A protein surface that places charged side chains beside small nonpolar residues and exposed backbone poses a mixed chemical problem. A binder has to fit closely enough to displace water, yet compensate the polar groups that lose that water. The site considered here is such a surface, on the Sigma 54 modulation protein/ribosomal protein S30EA.

The target sequence is: MSAVANPATVAECLRVGAGFSQGDRNWIAEQFATLDARLAGFHADATELEVSVKDREARGQKVTLECWIAGRQKIVTTSAEEDLHAALNDVRDDLRRRLNDAKTRQEPRNNKRLRDTGQPEAGQPEAGPDGGDLDDDAPRADAGTA

The starting design, a minibinder of 65 residues, is: HLSEEEREFYRNLGEYAEHKMANARAEAREKGYSLESLRRYHRRLMRPPRRLAREFRREMAARAQ

Predicted complex (target, then binder):
Amino acid sequence: MSAVANPATVAECLRVGAGFSQGDRNWIAEQFATLDARLAGFHADATELEVSVKDREARGQKVTLECWIAGRQKIVTTSAEEDLHAALNDVRDDLRRRLNDAKTRQEPRNNKRLRDTGQPEAGQPEAGPDGGDLDDDAPRADAGTA
Amino acid sequence: HLSEEEREFYRNLGEYAEHKMANARAEAREKGYSLESLRRYHRRLMRPPRRLAREFRREMAARAQ
Repeated sequence: MSAVANPATVAECLRVGAGFSQGDRNWIAEQFATLDARLAGFHADATELEVSVKDREARGQKVTLECWIAGRQKIVTTSAEEDLHAALNDVRDDLRRRLNDAKTRQEPRNNKRLRDTGQPEAGQPEAGPDGGDLDDDAPRADAGTA
Repeated sequence: HLSEEEREFYRNLGEYAEHKMANARAEAREKGYSLESLRRYHRRLMRPPRRLAREFRREMAARAQ
């Protein structure tokens, strides 16, 4: 069983963006919670969901949901449904579908097909220590990429 | 010369890191984080992309052997 030490969940990874406030975060996270099954294979500290809305409760309302997983192509889904909850359902369902497609298409290691990978072990220990690692191979200090 | 897979990985990783840093800077301005708190936050945000980059380089080096 491949268990991620800190699996991604909507509750942990959701950030609300433009058009939403922190008061919206929890109820949106609850509405998105069915994504948890598709996120569980990723580390929470390398995953972010960001939801935003343009023209909230007005004509031209557009909800955007972005999924950022480190090292993978970001996924962006949008919905122009006038009902906000329907728009949120749309982007959630589209993202779920896109995550399924990305997993099927992703060929990360030694096999092109995930269905029949031939994994020999019951568990998957992570290679190398990932905690306390002060590896300075790429990212800048907080003075930033700006 | 990097392969298509390598270019895509580093591009995606860079975009992820830039995204996280942009959000962190916006939050720091809004909430008035001290310099020490911002440094700690930045270090935390950069651990996953740094870890993934290291693992990827090791994998690529192993394939090239």

Each binding outcome is computed from a predicted structure, so nothing here is measured.

The binder meets the target with two helices. On its first helix, Phe9, Asn12, Leu13 and Tyr16 lie along the target loop that runs from Ala70 to Gln73, while His19, Lys20 and Asn23 face strands bearing the target's Arg15, Glu48, Glu50 and Trp68. On its second helix, Pro48 and Arg51 sit by target Asp45, and Arg54 pairs with target Asp135. Each trial makes a substitution in the baseline, meaning the best design so far, and is judged against it.

Trial 1 is on the first helix. Following p.Tyr16Phe, the complex is predicted to show essentially unchanged binding. The binder's tyrosine rests against target Ala46, Trp68, Ile69 and Ala70 and forms a hydrogen bond to the backbone of Asp45. Phenylalanine, which lacks the hydroxyl, gives up that bond but keeps the other contacts in a different pose. This suggests that the ring does most of the work in this design. A tie leaves the baseline in place, so Tyr16 stays.

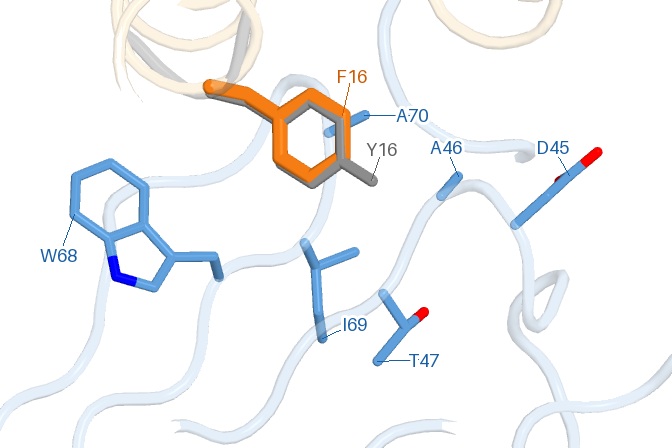
The p.Tyr16Phe site, with the old side chain in gray, the new one in orange and target residues including Asp45, Ala46, Trp68, Ile69 and Ala70 in blue. The close-ups each come from a single predicted structure, whose polar contacts are dashed; a bond that most other predictions lack is treated as absent in the text.

Trial 2 moves to the second helix. Here p.Pro48Asn lowers predicted binding. The binder's proline lies against Asp45 and Ala46 in a target loop. Asparagine stays in contact with Asp45 and adds a hydrogen bond to its backbone, but loses Ala46 as the pose shifts. A new hydrogen bond need not be a net gain, because both partners must first give up water, and this one apparently fails to make up for the fit of the proline ring.

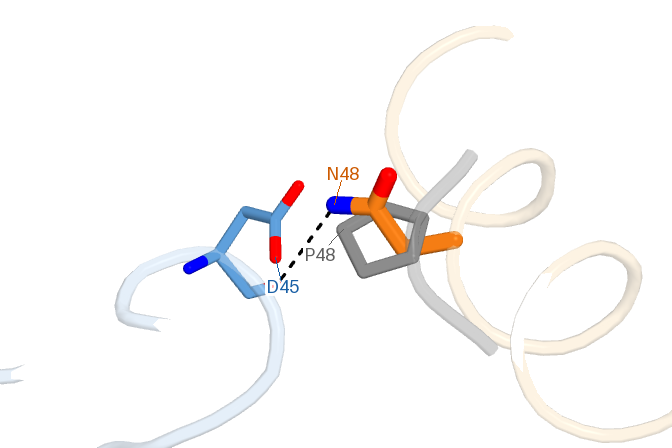
Binder substitution p.Pro48Asn beside target Asp45.

Trial 3 stays at that position. As a variant of the baseline, p.Pro48Gln is predicted to be a weaker binder. The longer amide only grazes target Asp45, the contact with Ala46 is again missing, and the binder sits differently. Taken together, the two amides suggest that a compact nonpolar residue suits this spot better than a flexible polar one. Pro48 is retained.

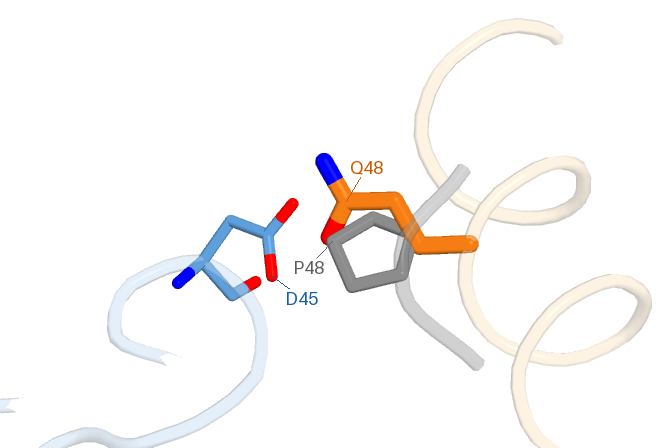
Binder substitution p.Pro48Gln, shown with target Asp45.

Trial 4 returns to the first helix. Following p.Asn23Arg, the modelled complex shows improved binding. The binder's asparagine touches target Arg15 and hydrogen-bonds to Glu48. With a shift in pose, arginine forms salt bridges to Glu48 and Glu50, although it also lies against Arg15 and so brings like charges together. A plausible reading is that its reach toward the acidic side chains outweighs that repulsion in this setting. Arg23 becomes part of the baseline.

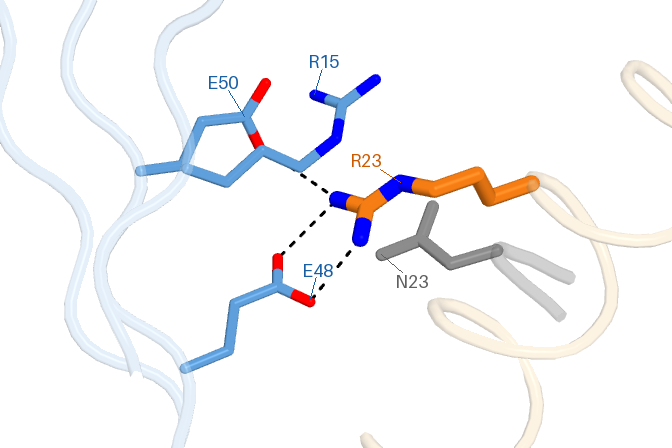
Binder substitution p.Asn23Arg among target Arg15, Glu48 and Glu50.

Trial 5 reverses the charge at the same position. Here p.Arg23Glu sharply lowers predicted binding. The variant cannot be placed on the target with confidence, so its contacts are unknown. Glutamate might in principle pair with target Arg15, but it would also face Glu48 and Glu50, the arginine's former partners. Repulsion from those carboxylates is the likely cause, and the baseline keeps Arg23.

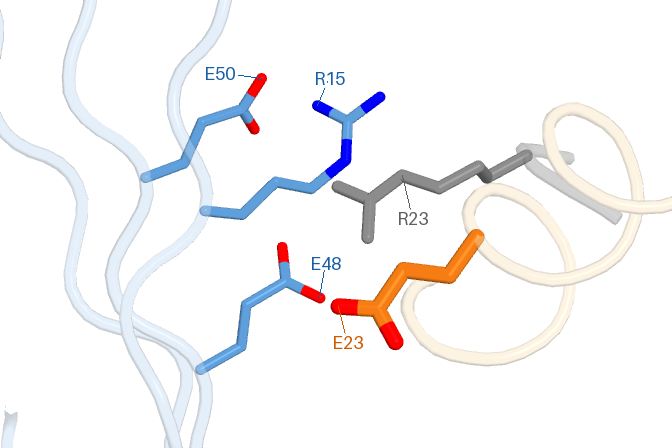
The p.Arg23Glu variant laid onto the baseline pose, with target Arg15, Glu48 and Glu50.

Trial 6 repeats an earlier substitution, now with Arg23 present. As a variant of this baseline, p.Tyr16Phe is expected to bind more weakly. The binder's tyrosine no longer has its hydrogen bond to target Asp45, so losing that bond cannot be the reason. Phenylalanine keeps Ala46, Trp68 and Ala70 but loses Ile69 in a changed pose. The cost may lie in how the ring is seated, and the contrast with trial 1 shows that a substitution's effect can depend on the rest of the sequence. Tyr16 remains.

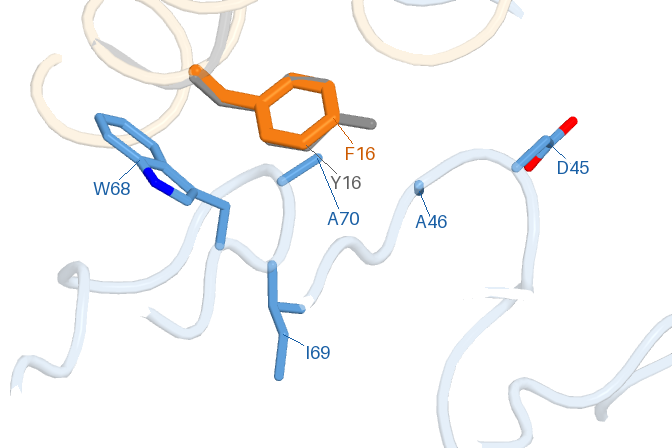
Binder substitution p.Tyr16Phe in the Arg23 design, with target Asp45, Ala46, Trp68, Ile69 and Ala70.

Trial 7 moves one turn back along the helix. Following p.Asn12Trp, the complex is predicted to show severely impaired binding. The binder's asparagine hydrogen-bonds to the backbone of target Gly71 and fits against Gly71, Arg72 and Gln73. No reliable pose emerges with tryptophan. Because glycine has no side chain, a partner can come very close to its backbone, and a bulky indole probably can neither fit there nor reproduce the amide's bond. The substitution is dropped.

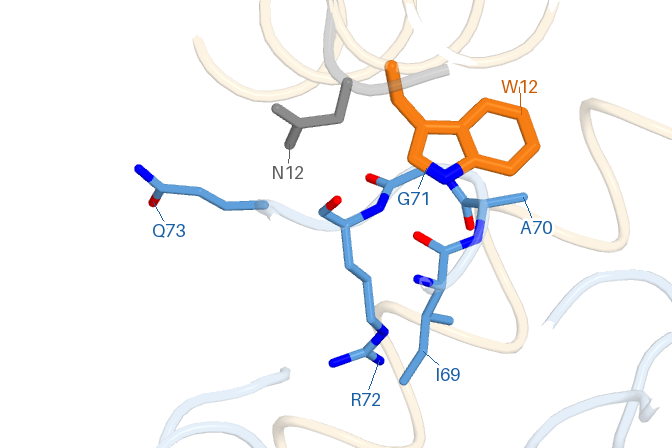
The p.Asn12Trp variant laid onto the baseline pose, beside target residues Ile69 to Gln73.

Trial 8 lies toward the end of the second helix. Here p.Glu59Ala reduces computed binding. Neither side chain makes a lasting contact with the target, so the contacts do not explain the result. The pose does change, and an indirect effect on the binder's own helix or charge balance is possible. Glu59 stays.

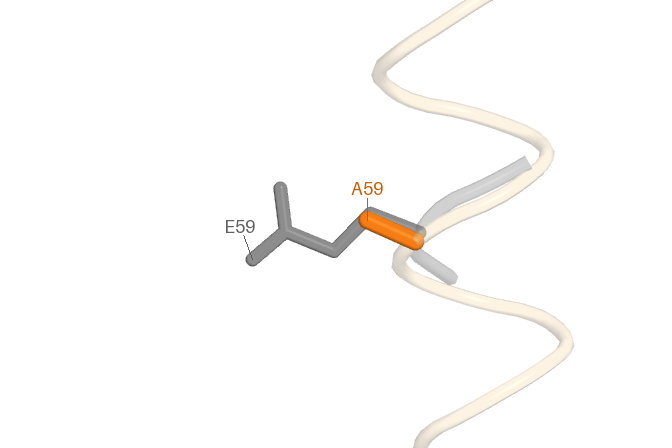
Binder substitution p.Glu59Ala, with no target residue near enough to be drawn.

Trial 9 shortens a side chain on the second helix. As a variant of the baseline, p.Leu52Val is predicted to be a stronger binder. Leucine and valine both touch target Ala70, so no new partner accounts for the gain. The binder adopts a different pose, and the smaller side chain may let the helix settle more comfortably against the target loop. Val52 is carried forward with Arg23.

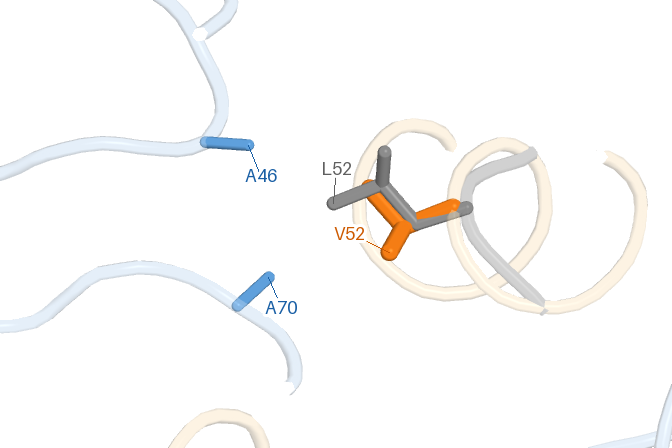
Binder substitution p.Leu52Val near target Ala46 and Ala70.

Trial 10 revisits binder position 12. Following p.Asn12Gln, modelled binding is greatly impaired. Asparagine still holds the backbone of target Gly71 and touches Arg72 and Gln73, whereas the glutamine variant has no dependable placement. Glutamine offers the same amide, just one methylene farther out. Along with the tryptophan result, this suggests that the position demands a particular length as well as a hydrogen-bonding group. Asn12 is kept.

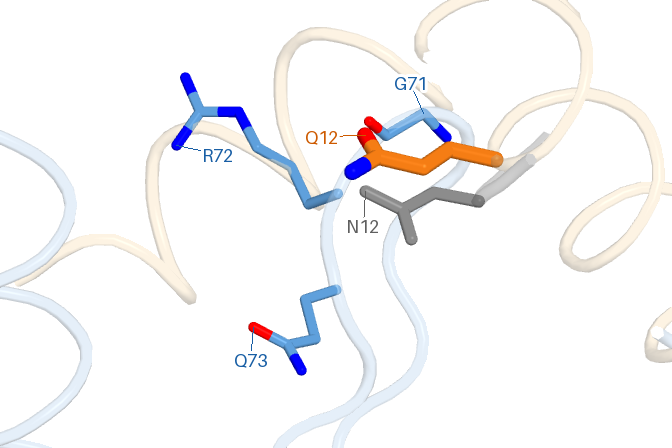
The p.Asn12Gln variant laid onto the baseline pose, with target Gly71, Arg72 and Gln73.

Trial 11 is farther along the first helix. Here p.His19Leu lowers predicted binding by a wide margin. The binder's histidine forms a hydrogen bond with target Glu48 and leans on Trp68. The leucine variant's pose is too uncertain to interpret, but its side chain cannot donate a hydrogen bond and has no flat ring to offer the tryptophan. The combination of polarity and ring shape probably explains why histidine suits this spot, and it stays in the baseline.

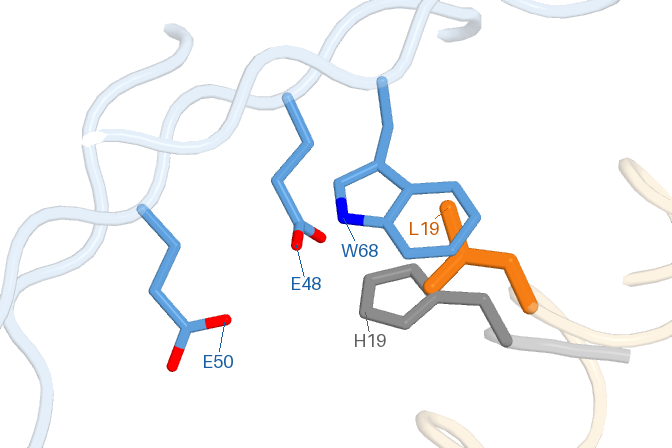
The p.His19Leu variant laid onto the baseline pose, with target Glu48, Glu50 and Trp68.

Trial 12 concerns the other proline of the second helix. As a variant of the baseline, p.Pro49Met is expected to bind more strongly. This proline has no consistent contact with the target, while methionine reaches target Ala46 and Ala70. As the pose shifts, binder Tyr16 gains a hydrogen bond to the backbone of target Thr47, and binder Pro48 loses its contact with Ala46. Covering the alanine methyl groups with a flexible nonpolar chain is a likely source of the gain. Removing a proline may also ease the helix geometry, and this trial cannot separate these effects. Met49 joins Arg23 and Val52.

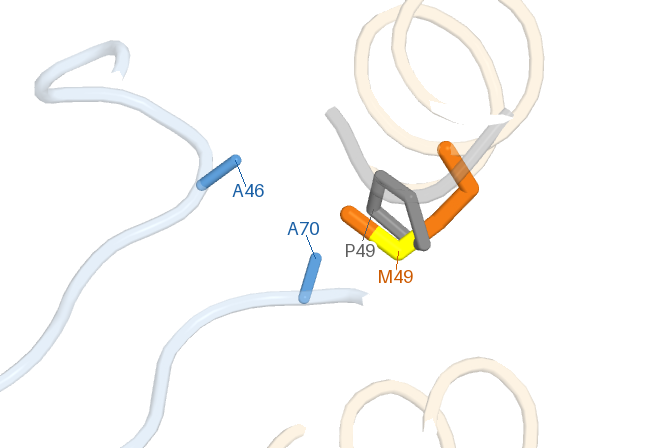
Binder substitution p.Pro49Met with target Ala46 and Ala70.

Trial 13 removes a charge from the second helix. Following p.Arg44Gln, the complex shows about the same computed binding. The binder's arginine lies against target Asp136 and forms a salt bridge with it, whereas glutamine finds no regular partner in a different pose. Asp136 belongs to a loop stretch rich in glycine and acidic residues, and a salt bridge to such a potentially mobile, hydrated segment may be worth little. The baseline keeps Arg44.

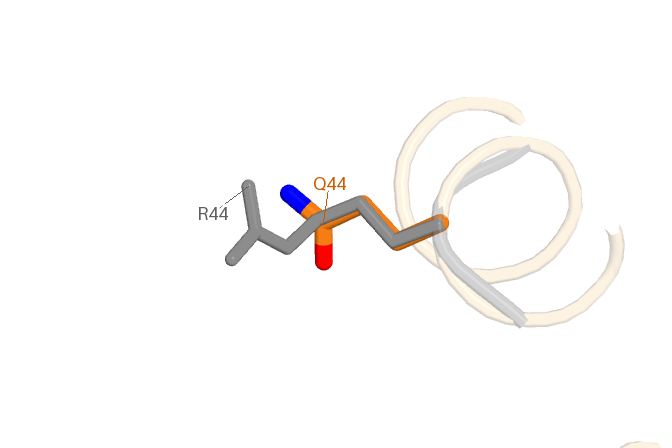
Binder substitution p.Arg44Gln, with no target residue close enough to appear.

Trial 14 returns to binder position 23. Here p.Arg23Leu keeps predicted binding roughly steady. In the current baseline, arginine pairs with target Glu48 but no longer with Glu50, and it remains close to the positive Arg15. Leucine, in another pose, only brushes Arg15 and Glu48. Losing an attraction and a repulsion together may leave the balance about even. A positive charge thus seems dispensable in this background, whereas a negative one was heavily penalized earlier. Arg23 remains.

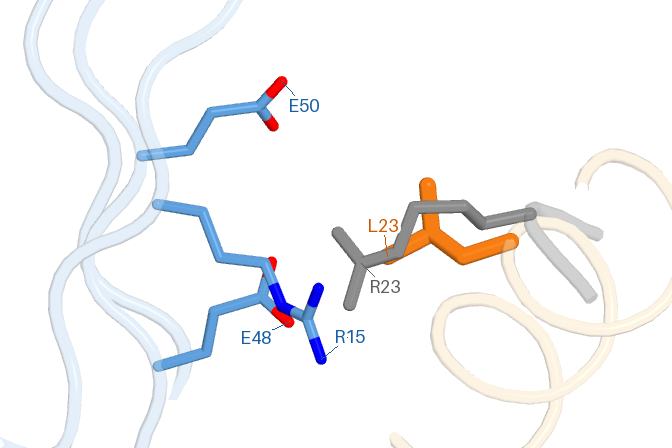
Binder substitution p.Arg23Leu among target Arg15, Glu48 and Glu50.

Trial 15 is in the loop at the binder's amino terminus. As a variant of the baseline, p.Ser3Thr is predicted to be about equally effective. Neither residue engages the target persistently. Although the pose differs, an extra methyl group outside the interface would be expected to matter little, and Ser3 stays.

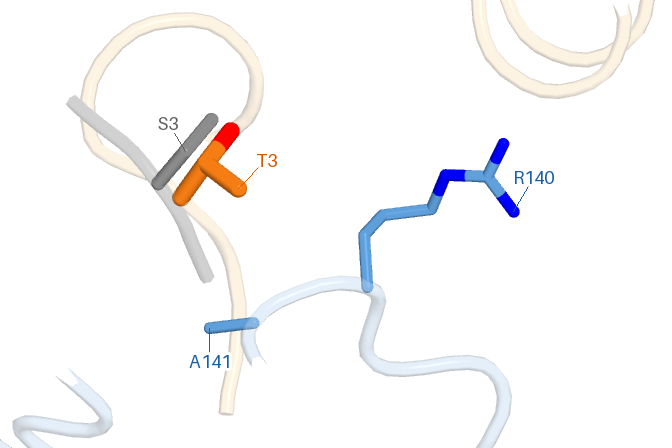
Binder substitution p.Ser3Thr, shown with target Arg140 and Ala141.

Trial 16 reverses a charge on the second helix. Following p.Arg50Glu, modelled binding is essentially unchanged. The binder sits differently, but neither side chain holds a contact with the target. The same exchange is very costly at binder position 23, which suggests that the location of a charge matters more here than the binder's net charge. Arg50 is retained.

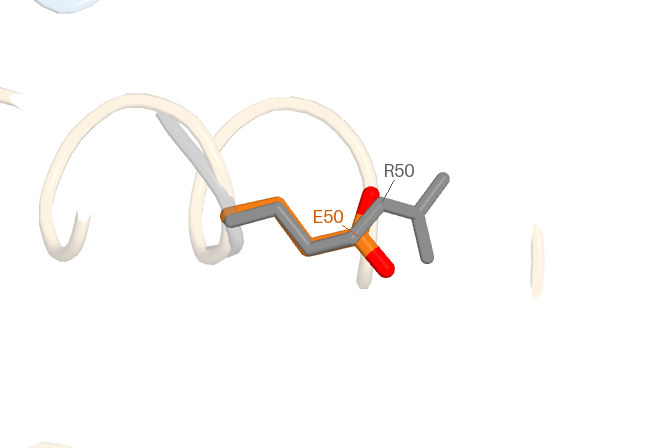
Binder substitution p.Arg50Glu, with no target residue within drawing distance.

Trial 17 alters the binder's carboxyl-terminal residue. Here p.Gln65Ile leaves predicted binding about where it was. The pose shifts, and neither glutamine nor isoleucine settles against the target. Added hydrophobicity presumably brings nothing without a surface to cover, and the baseline is unchanged.

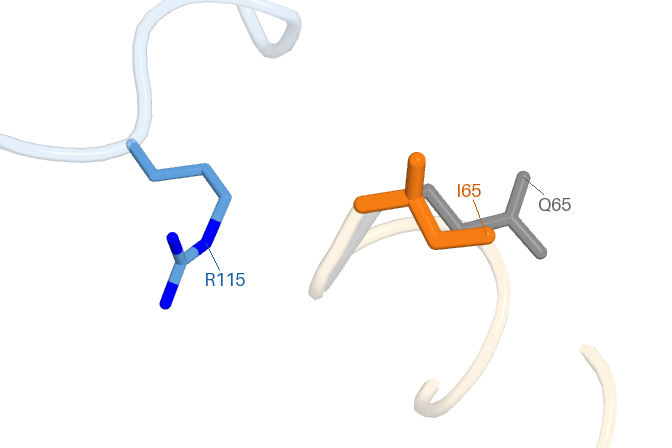
Binder substitution p.Gln65Ile, shown with target Arg115.

The best design of the series is p.Asn23Arg/p.Pro49Met/p.Leu52Val, which ranks far above the start in predicted binding and has a confidently modelled interface.

Its sequence is: HLSEEEREFYRNLGEYAEHKMARARAEAREKGYSLESLRRYHRRLMRPMRRVAREFRREMAARAQ

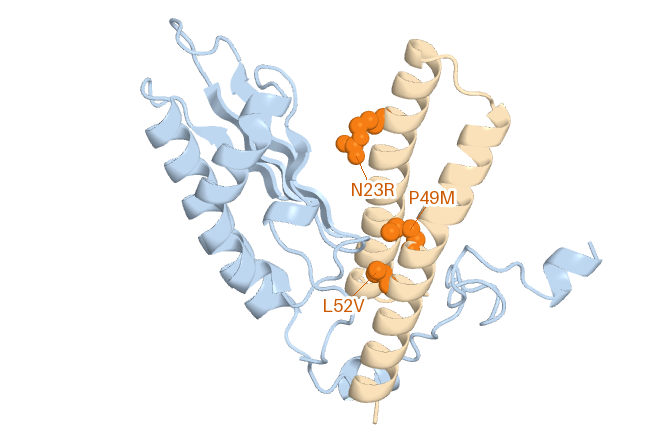
The whole final complex, with the target in pale blue, the binder in pale orange and the substituted side chains Arg23, Met49 and Val52 as orange spheres.

Against this target, the predictions favor a first helix that matches the surface in both shape and polarity. Binder position 12 calls for the short amide of asparagine at the backbone of target Gly71, with the binder's Phe9 and Leu13 covering the same loop. Position 16 suits an aromatic ring against target Ala46, Trp68, Ile69 and Ala70, and tyrosine is more dependable there than phenylalanine. Position 19 favors histidine, which serves both target Glu48 and Trp68. Binder Lys20 and Arg23 also pair with Glu48, although Lys20 is untested and leucine does about as well at position 23 in the final background.

On the second helix, the predictions favor nonpolar side chains of suitable size over target Asp45, Ala46 and Ala70: proline at binder position 48, methionine at 49 and valine at 52. Binder Arg51 and Glu55 add polar contacts around target His43 and Asp45, whose worth is untested, while the salt bridge from binder Arg44 appears dispensable. Binder positions 3, 50 and 65 tolerate the substitutions tried, but the preference for glutamate over alanine at 59 warns that a residue without contacts can still matter. The changes to avoid, by these predictions, are a longer or bulkier residue at 12, leucine at 19, a negative charge at 23 and a polar amide at 48.